Substitutions in a minibinder against a DUF2442 domain-containing protein

The target was a DUF2442 domain-containing protein from Bacillota.

Target sequence: MEYEKIYVETLVRFPAEGGMRPVAVIWENGSRFEIDRIKFIDRAPARVSAVLPMRYTCVMGGREKYLYFEEEGLRWFVERERL

Starting binder sequence: MSVKEIRKALREARKALKKSERELEKLLKELGDKEYREVYENFVRRIKEALEEIEENLGEEGVEELIEDVERMLESLKILREHAEEKLEALEAQ

Predicted complex (target, then binder):
Amino acid sequence: MEYEKIYVETLVRFPAEGGMRPVAVIWENGSRFEIDRIKFIDRAPARVSAVLPMRYTCVMGGREKYLYFEEEGLRWFVERERL
Amino acid sequence: MSVKEIRKALREARKALKKSERELEKLLKELGDKEYREVYENFVRRIKEALEEIEENLGEEGVEELIEDVERMLESLKILREHAEEKLEALEAQ
Repeated sequence: MEYEKIYVETLVRFPAEGGMRPVAVIWENGSRFEIDRIKFIDRAPARVSAVLPMRYTCVMGGREKYLYFEEEGLRWFVERERL
Repeated sequence: MSVKEIRKALREARKALKKSERELEKLLKELGDKEYREVYENFVRRIKEALEEIEENLGEEGVEELIEDVERMLESLKILREHAEEKLEALEAQ
């Protein structure tokens, strides 16, 4: 199975106590997807990146989805399976 | 899932973890990448903790979700191994 990396616009809060919390993803068609909850955050491999991004296990629309953060460039991406 | 099915899943997960440990220990020793080593060790620790929790709570609610978590972490280890192999091959080709 092949996967592609899709960089996504991500709305992020930076709480006064520190850290960052992604709160929504804006898809390329302009659709906004709220991140209802972050279940877990870890350094983990993505299929499309050997650099070991930070992986956010997010609940969006009742489903768990991985959202990855690349520190270099401060970019967020998701993986999409190519059919 | 029945307790019997859960025990089977535990045995298969422990077998898969041992295989991943053998493969990754060999690759990571040769690769020498500190970040890969740390991520590997964190996943192994988390999987072992989850497997112990499953074994202690056979037949209780939430066990199936823990099994799914273990399977996802084992998949993450497979992806890490593939990247480590590619990285090592690239270094040896230089």

All structures and binding outcomes here were predicted by computation, and none was measured.

1. The first mutant carried valine in place of Glu35, on the binder's second helix. The glutamate formed a salt bridge with the target's Arg43 and packed against its Leu52. Our model suggested that the substitution had little effect on recognition, so the starting design remained the template, the best design so far. Valine only grazed those residues, but the binder's Ser76 and Leu80 gained packing against the target's Pro45 and Leu52, respectively, perhaps offsetting the loss.

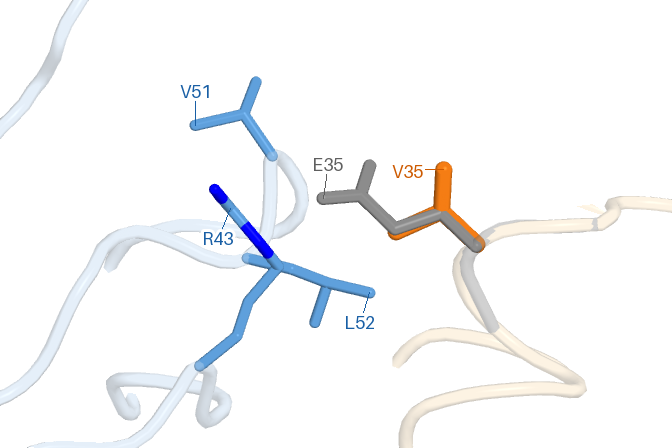
Valine in place of Glu35 near the target's Arg43 and Leu52, with the old side chain gray, the new one orange and target residues blue. Each close-up shows one of several predicted models, with close polar atoms joined by dashes; the description keeps to bonds found in a majority of the models.

2. Glutamate was tried in place of His83, on the third helix. The histidine hydrogen-bonded to the backbone of Ala46 and Ser49 in a target loop and packed against Ser49 and Ala50. The predicted complex was looser than the template's. Glutamate scarcely reached the loop, and the binder's Tyr36 lost its hydrogen bond to the Ala50 backbone. A carboxylate cannot donate hydrogen bonds and was probably costly to shield from water here.

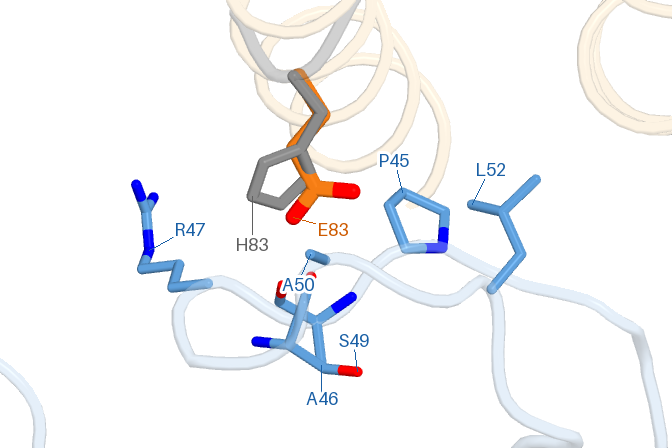
Glutamate in place of His83, with the target loop from Pro45 to Leu52.

3. Glutamine went in place of third-helix Glu65, which formed a salt bridge with the target's Lys39 but lay near its like-charged Glu64. With this substitution, predicted binding stayed put, as did the template. Glutamine made little contact with either residue, and the binder's Asp69 also lost its bridge to Lys39. Lost attraction and relieved repulsion may have cancelled.

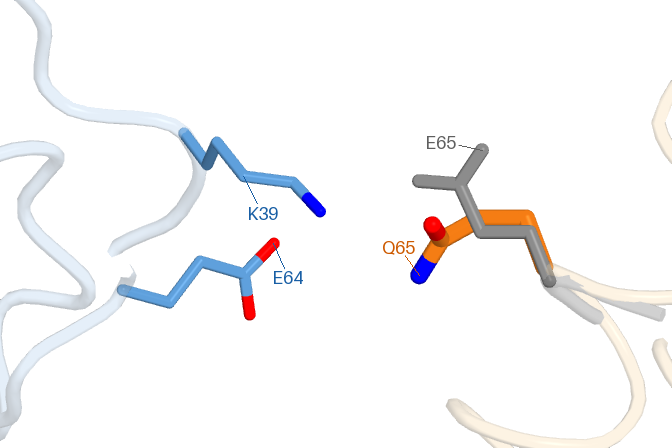
Glutamine in place of Glu65, with the target's Lys39 and Glu64.

4. This mutant had tyrosine in place of Arg46 on the second helix. The arginine lay against a target strand, packing on Phe40 and pairing with Asp42, although the target's positive Arg55 was close. Swapped into the template, tyrosine impaired predicted binding. It found no lasting contact, which suggested that arginine's reach and charge were worth the nearby repulsion.

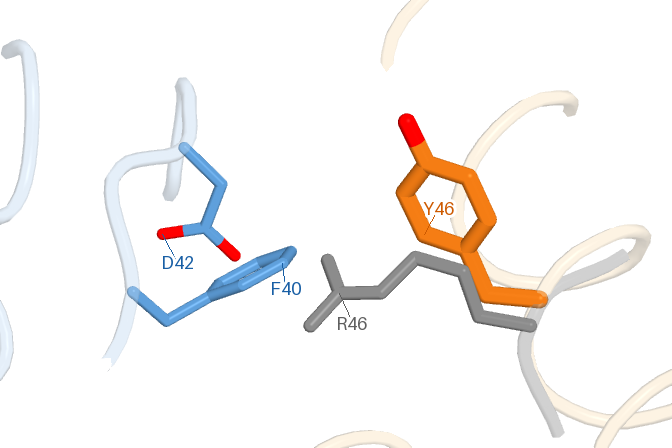
Tyrosine in place of Arg46, with the target's Phe40 and Asp42.

5. Leucine in place of His83 replaced the ring that hydrogen-bonded to the backbone of the target's Ala46 and Ser49. Our model suggested essentially unchanged recognition, and the template was retained. Leucine packed against the target's Pro45, as did the binder's Ser76, while the binder's Leu80 met the target's Leu52. Nonpolar packing apparently could stand in for the hydrogen bonds.

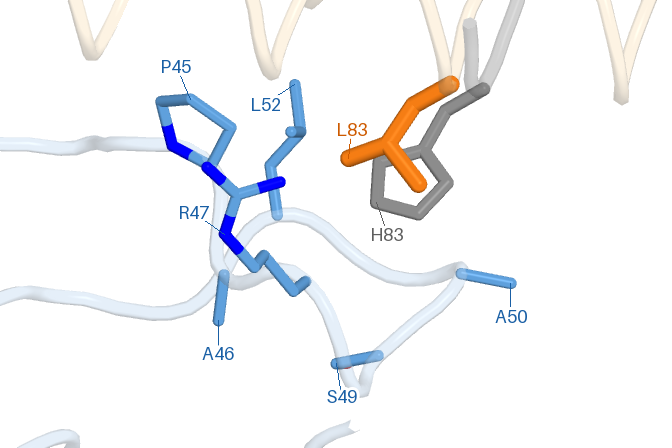
Leucine in place of His83, with the target's Pro45, Ala46, Ser49 and neighbors.

6. Tryptophan was put in place of Glu35, the binder's contact with the target's Arg43 and Leu52. The modelled complex was far looser than the template's. Tryptophan packed against both, but farther away the binder's Asp69 lost its salt bridge to the target's Lys39, and its Glu65 no longer sat close to the target's Glu64. The bulky ring may have shifted the whole binder.

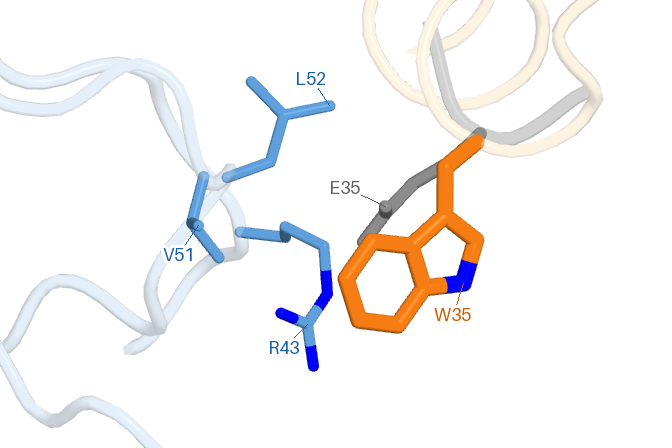
Tryptophan in place of Glu35, with the target's Arg43, Val51 and Leu52.

7. Asparagine went in place of third-helix Arg72, which formed a salt bridge with the target's Glu64 while lying near its positive Lys39. Predicted binding went up, and this mutant became the template. Asparagine only brushed the target's Glu64 and Tyr66, and the binder's Arg46 was no longer close to the target's Arg55. A small, neutral, polar side chain may have suited this charged patch, with two repulsions relieved at the price of one bridge.

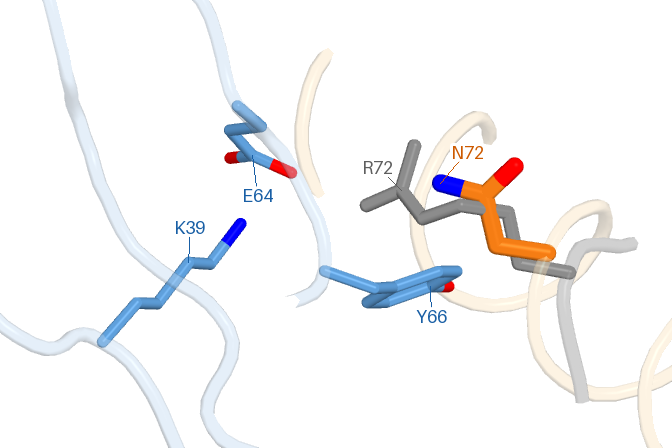
Asparagine in place of Arg72, with the target's Lys39, Glu64 and Tyr66.

8. The new template received phenylalanine in place of Glu35, which still paired with the target's Arg43 and touched its Leu52. The substitution impaired predicted binding. Like tryptophan, phenylalanine packed against both residues to no benefit. Since valine had been tolerated without the salt bridge, the rigid aromatic bulk was the likelier problem.

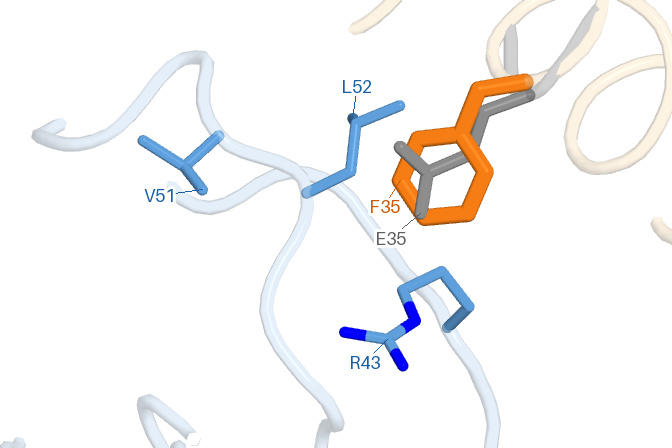
Phenylalanine in place of Glu35, with the target's Arg43, Val51 and Leu52.

9. Leucine was tried in place of Asn72, which lay lightly against the target's Glu64 and Tyr66. Our model suggested that this hindered recognition. Leucine kept only a glancing contact with Tyr66. Removing the original positive charge was apparently not the whole story, as this position seemed to prefer a polar group to a hydrocarbon with little to pack against.

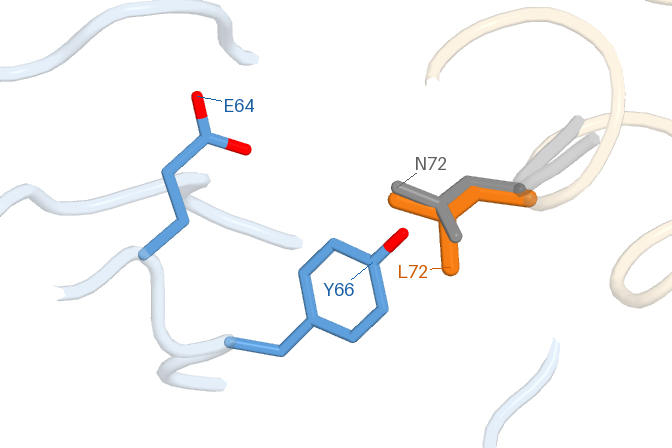
Leucine in place of Asn72, with the target's Glu64 and Tyr66.

10. This mutant bore valine in place of third-helix Leu80, which in the template packed against the target's Pro45. Its complex was predicted to be looser. Valine still touched Pro45, while the binder's His83 gained packing on that proline and lost it on the target's Ser49. The shorter side chain may have filled the space less well, and its beta branching is also less favorable in a helix.

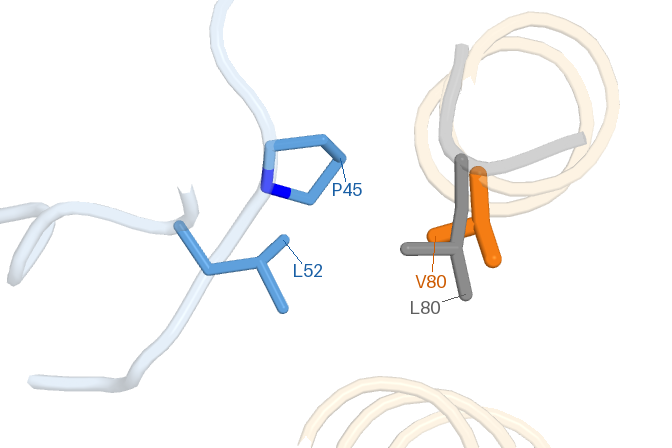
Valine in place of Leu80, with the target's Pro45 and Leu52.

11. Tyrosine went in place of neighboring Ile79, which packed against Pro45 and Arg47 of the target loop. Predicted binding went down. Tyrosine kept both contacts and added a hydrogen bond to Arg47, so the contacts alone did not explain the decline.

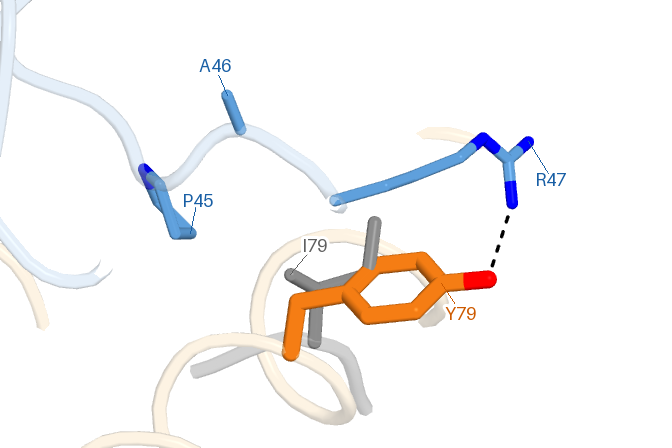
Tyrosine in place of Ile79, with the target's Pro45, Ala46 and Arg47.

12. Phenylalanine was put in place of Glu75, a third-helix residue that formed a salt bridge with the target's Arg47. In the template, this substitution impaired modelled binding. The ring packed against Arg47, but that was probably a poor exchange for a complementary charge.

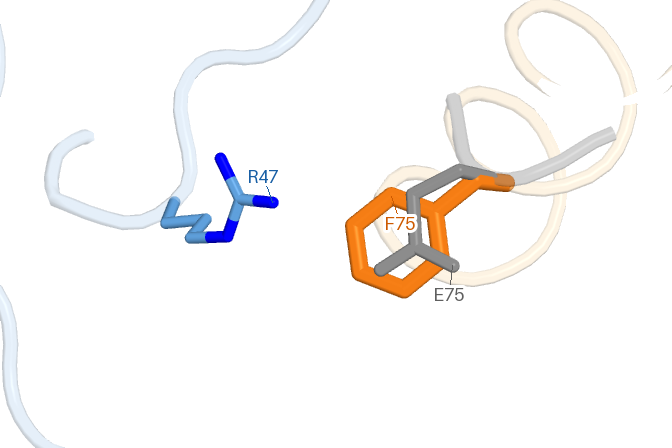
Phenylalanine in place of Glu75, with the target's Arg47.

13. Glutamate in place of His83 was tested again, now alongside Asn72, with the histidine still bonded to the backbone of the target's Ala46 and Ser49. Our model suggested that it severely hindered recognition. No reliable bound arrangement emerged, so new contacts could not be assigned. Given that leucine had been tolerated, the negative charge seemed more to blame than the missing histidine.

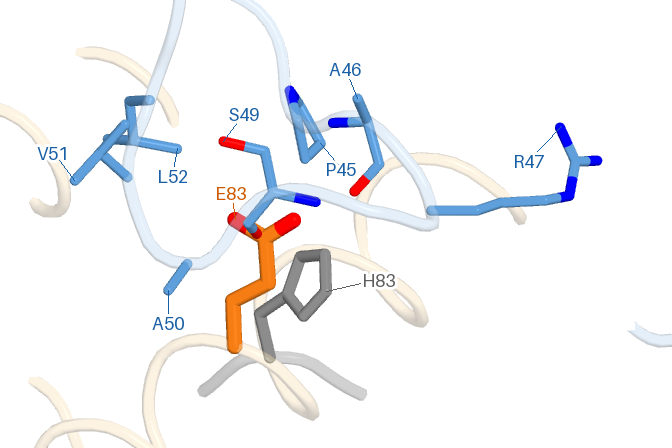
Glutamate in place of His83, with the target loop from Pro45 to Leu52.

14. Arginine went in place of Leu80, the binder's nonpolar contact with the target's Pro45. The complex was predicted to be far looser than the template's, and the model could not place the binder with confidence. A long, charged side chain was probably ill suited to this nonpolar spot. Together with valine, it suggested that both leucine's size and its hydrophobicity mattered.

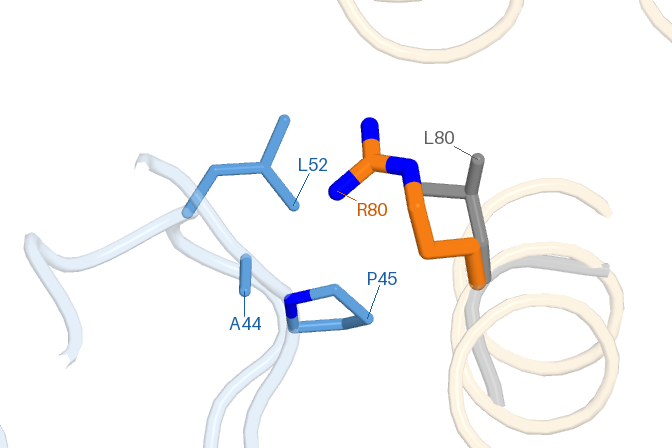
Arginine in place of Leu80, laid onto the template's pose, with the target's Ala44, Pro45 and Leu52.

15. Methionine was tried in place of Glu35, partner of the target's Arg43 and Leu52. Predicted binding held about level, and the template kept its glutamate. Methionine packed against both residues, while the binder's Arg46 again came close to the target's Arg55. A slender, flexible chain seemed to fit where aromatic rings had not.

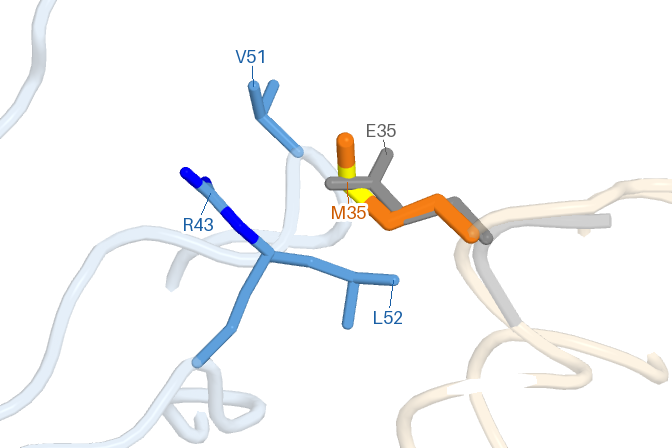
Methionine in place of Glu35, with the target's Arg43, Val51 and Leu52.

16. Threonine went in place of third-helix Ser76, which hydrogen-bonded to the target's Arg55. The substitution boosted predicted binding, and the mutant became the template. Threonine kept that bond and added packing against the target's Pro45, plausibly through its extra methyl group. The binder's Asn42 gained a hydrogen bond to the target's Asp42, and its Phe43 packed against the same aspartate. The binder's His83 traded packing on the target's Ser49 and Ala50 for Pro45, and its Tyr36 lost the bond to the Ala50 backbone. The gain may thus have reflected both the methyl group and a resettled interface.

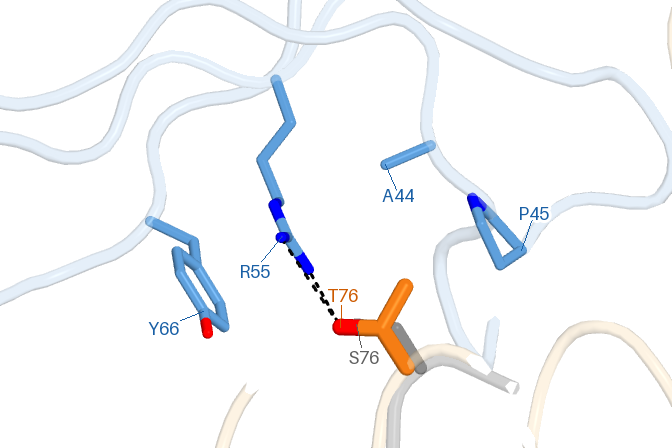
Threonine in place of Ser76, with the target's Ala44, Pro45, Arg55 and Tyr66.

17. Methionine was put in place of His83, which now packed against the target's Pro45 and still bonded to the backbone of its Ala46 and Ser49. Our model suggested little change in recognition, so histidine stayed. Methionine packed against the target's Pro45 and Leu52, apparently replacing hydrogen bonds with nonpolar contact much as leucine had.

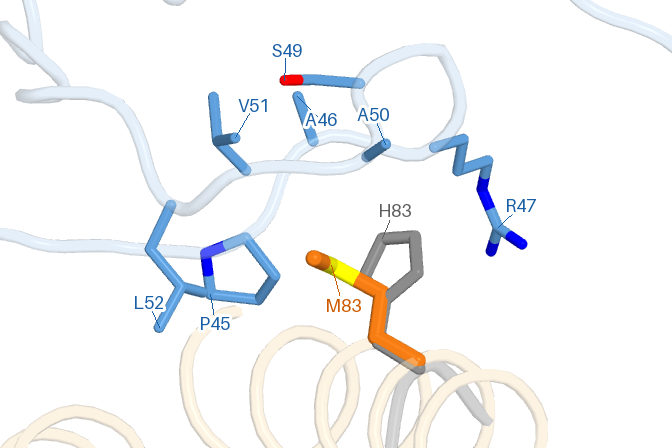
Methionine in place of His83, with the target's Pro45, Leu52 and the loop between them.

The best design carried asparagine in place of Arg72 and threonine in place of Ser76. It was predicted to bind far better than the starting design, through a confidently modelled interface.

Final binder sequence: MSVKEIRKALREARKALKKSERELEKLLKELGDKEYREVYENFVRRIKEALEEIEENLGEEGVEELIEDVENMLETLKILREHAEEKLEALEAQ

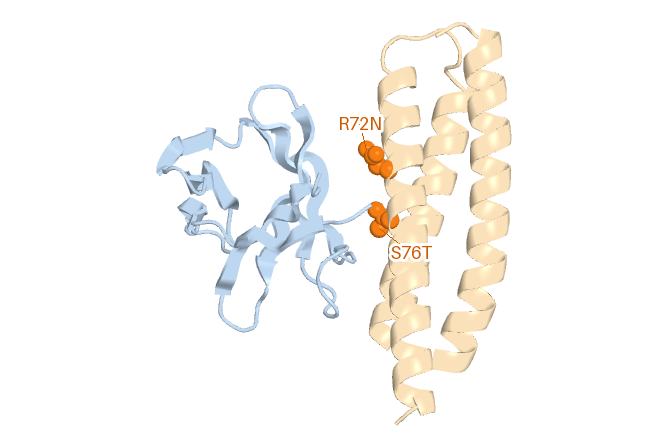
The final complex, with the target pale blue, the binder pale orange and the side chains that differ from the start as orange spheres.

Overall, the predictions favored close, mostly nonpolar packing around the target's Pro45, supplied by the binder's Thr76, Ile79, Leu80 and His83. Threonine at 76 combined that packing with a hydrogen bond to the target's Arg55. Position 80 did best with leucine, and 79 preferred isoleucine to tyrosine. Position 83 accepted histidine, leucine or methionine. On the second helix, the binder's Tyr36, Val39 and Phe43 covered the target's Leu52, Arg43 and Ala44, though they were never varied.

Among the polar contacts, the predictions favored arginine at binder position 46 facing the target's Asp42, glutamate at 75 facing its Arg47, and small, neutral asparagine at 72. The salt bridges from binder positions 35 and 65 appeared dispensable, with valine or methionine serving about as well at 35 and glutamine at 65. The substitutions to avoid, by these predictions, were aromatic rings at 35, 46, 75 and 79, leucine at 72, valine or arginine at 80, and glutamate at 83.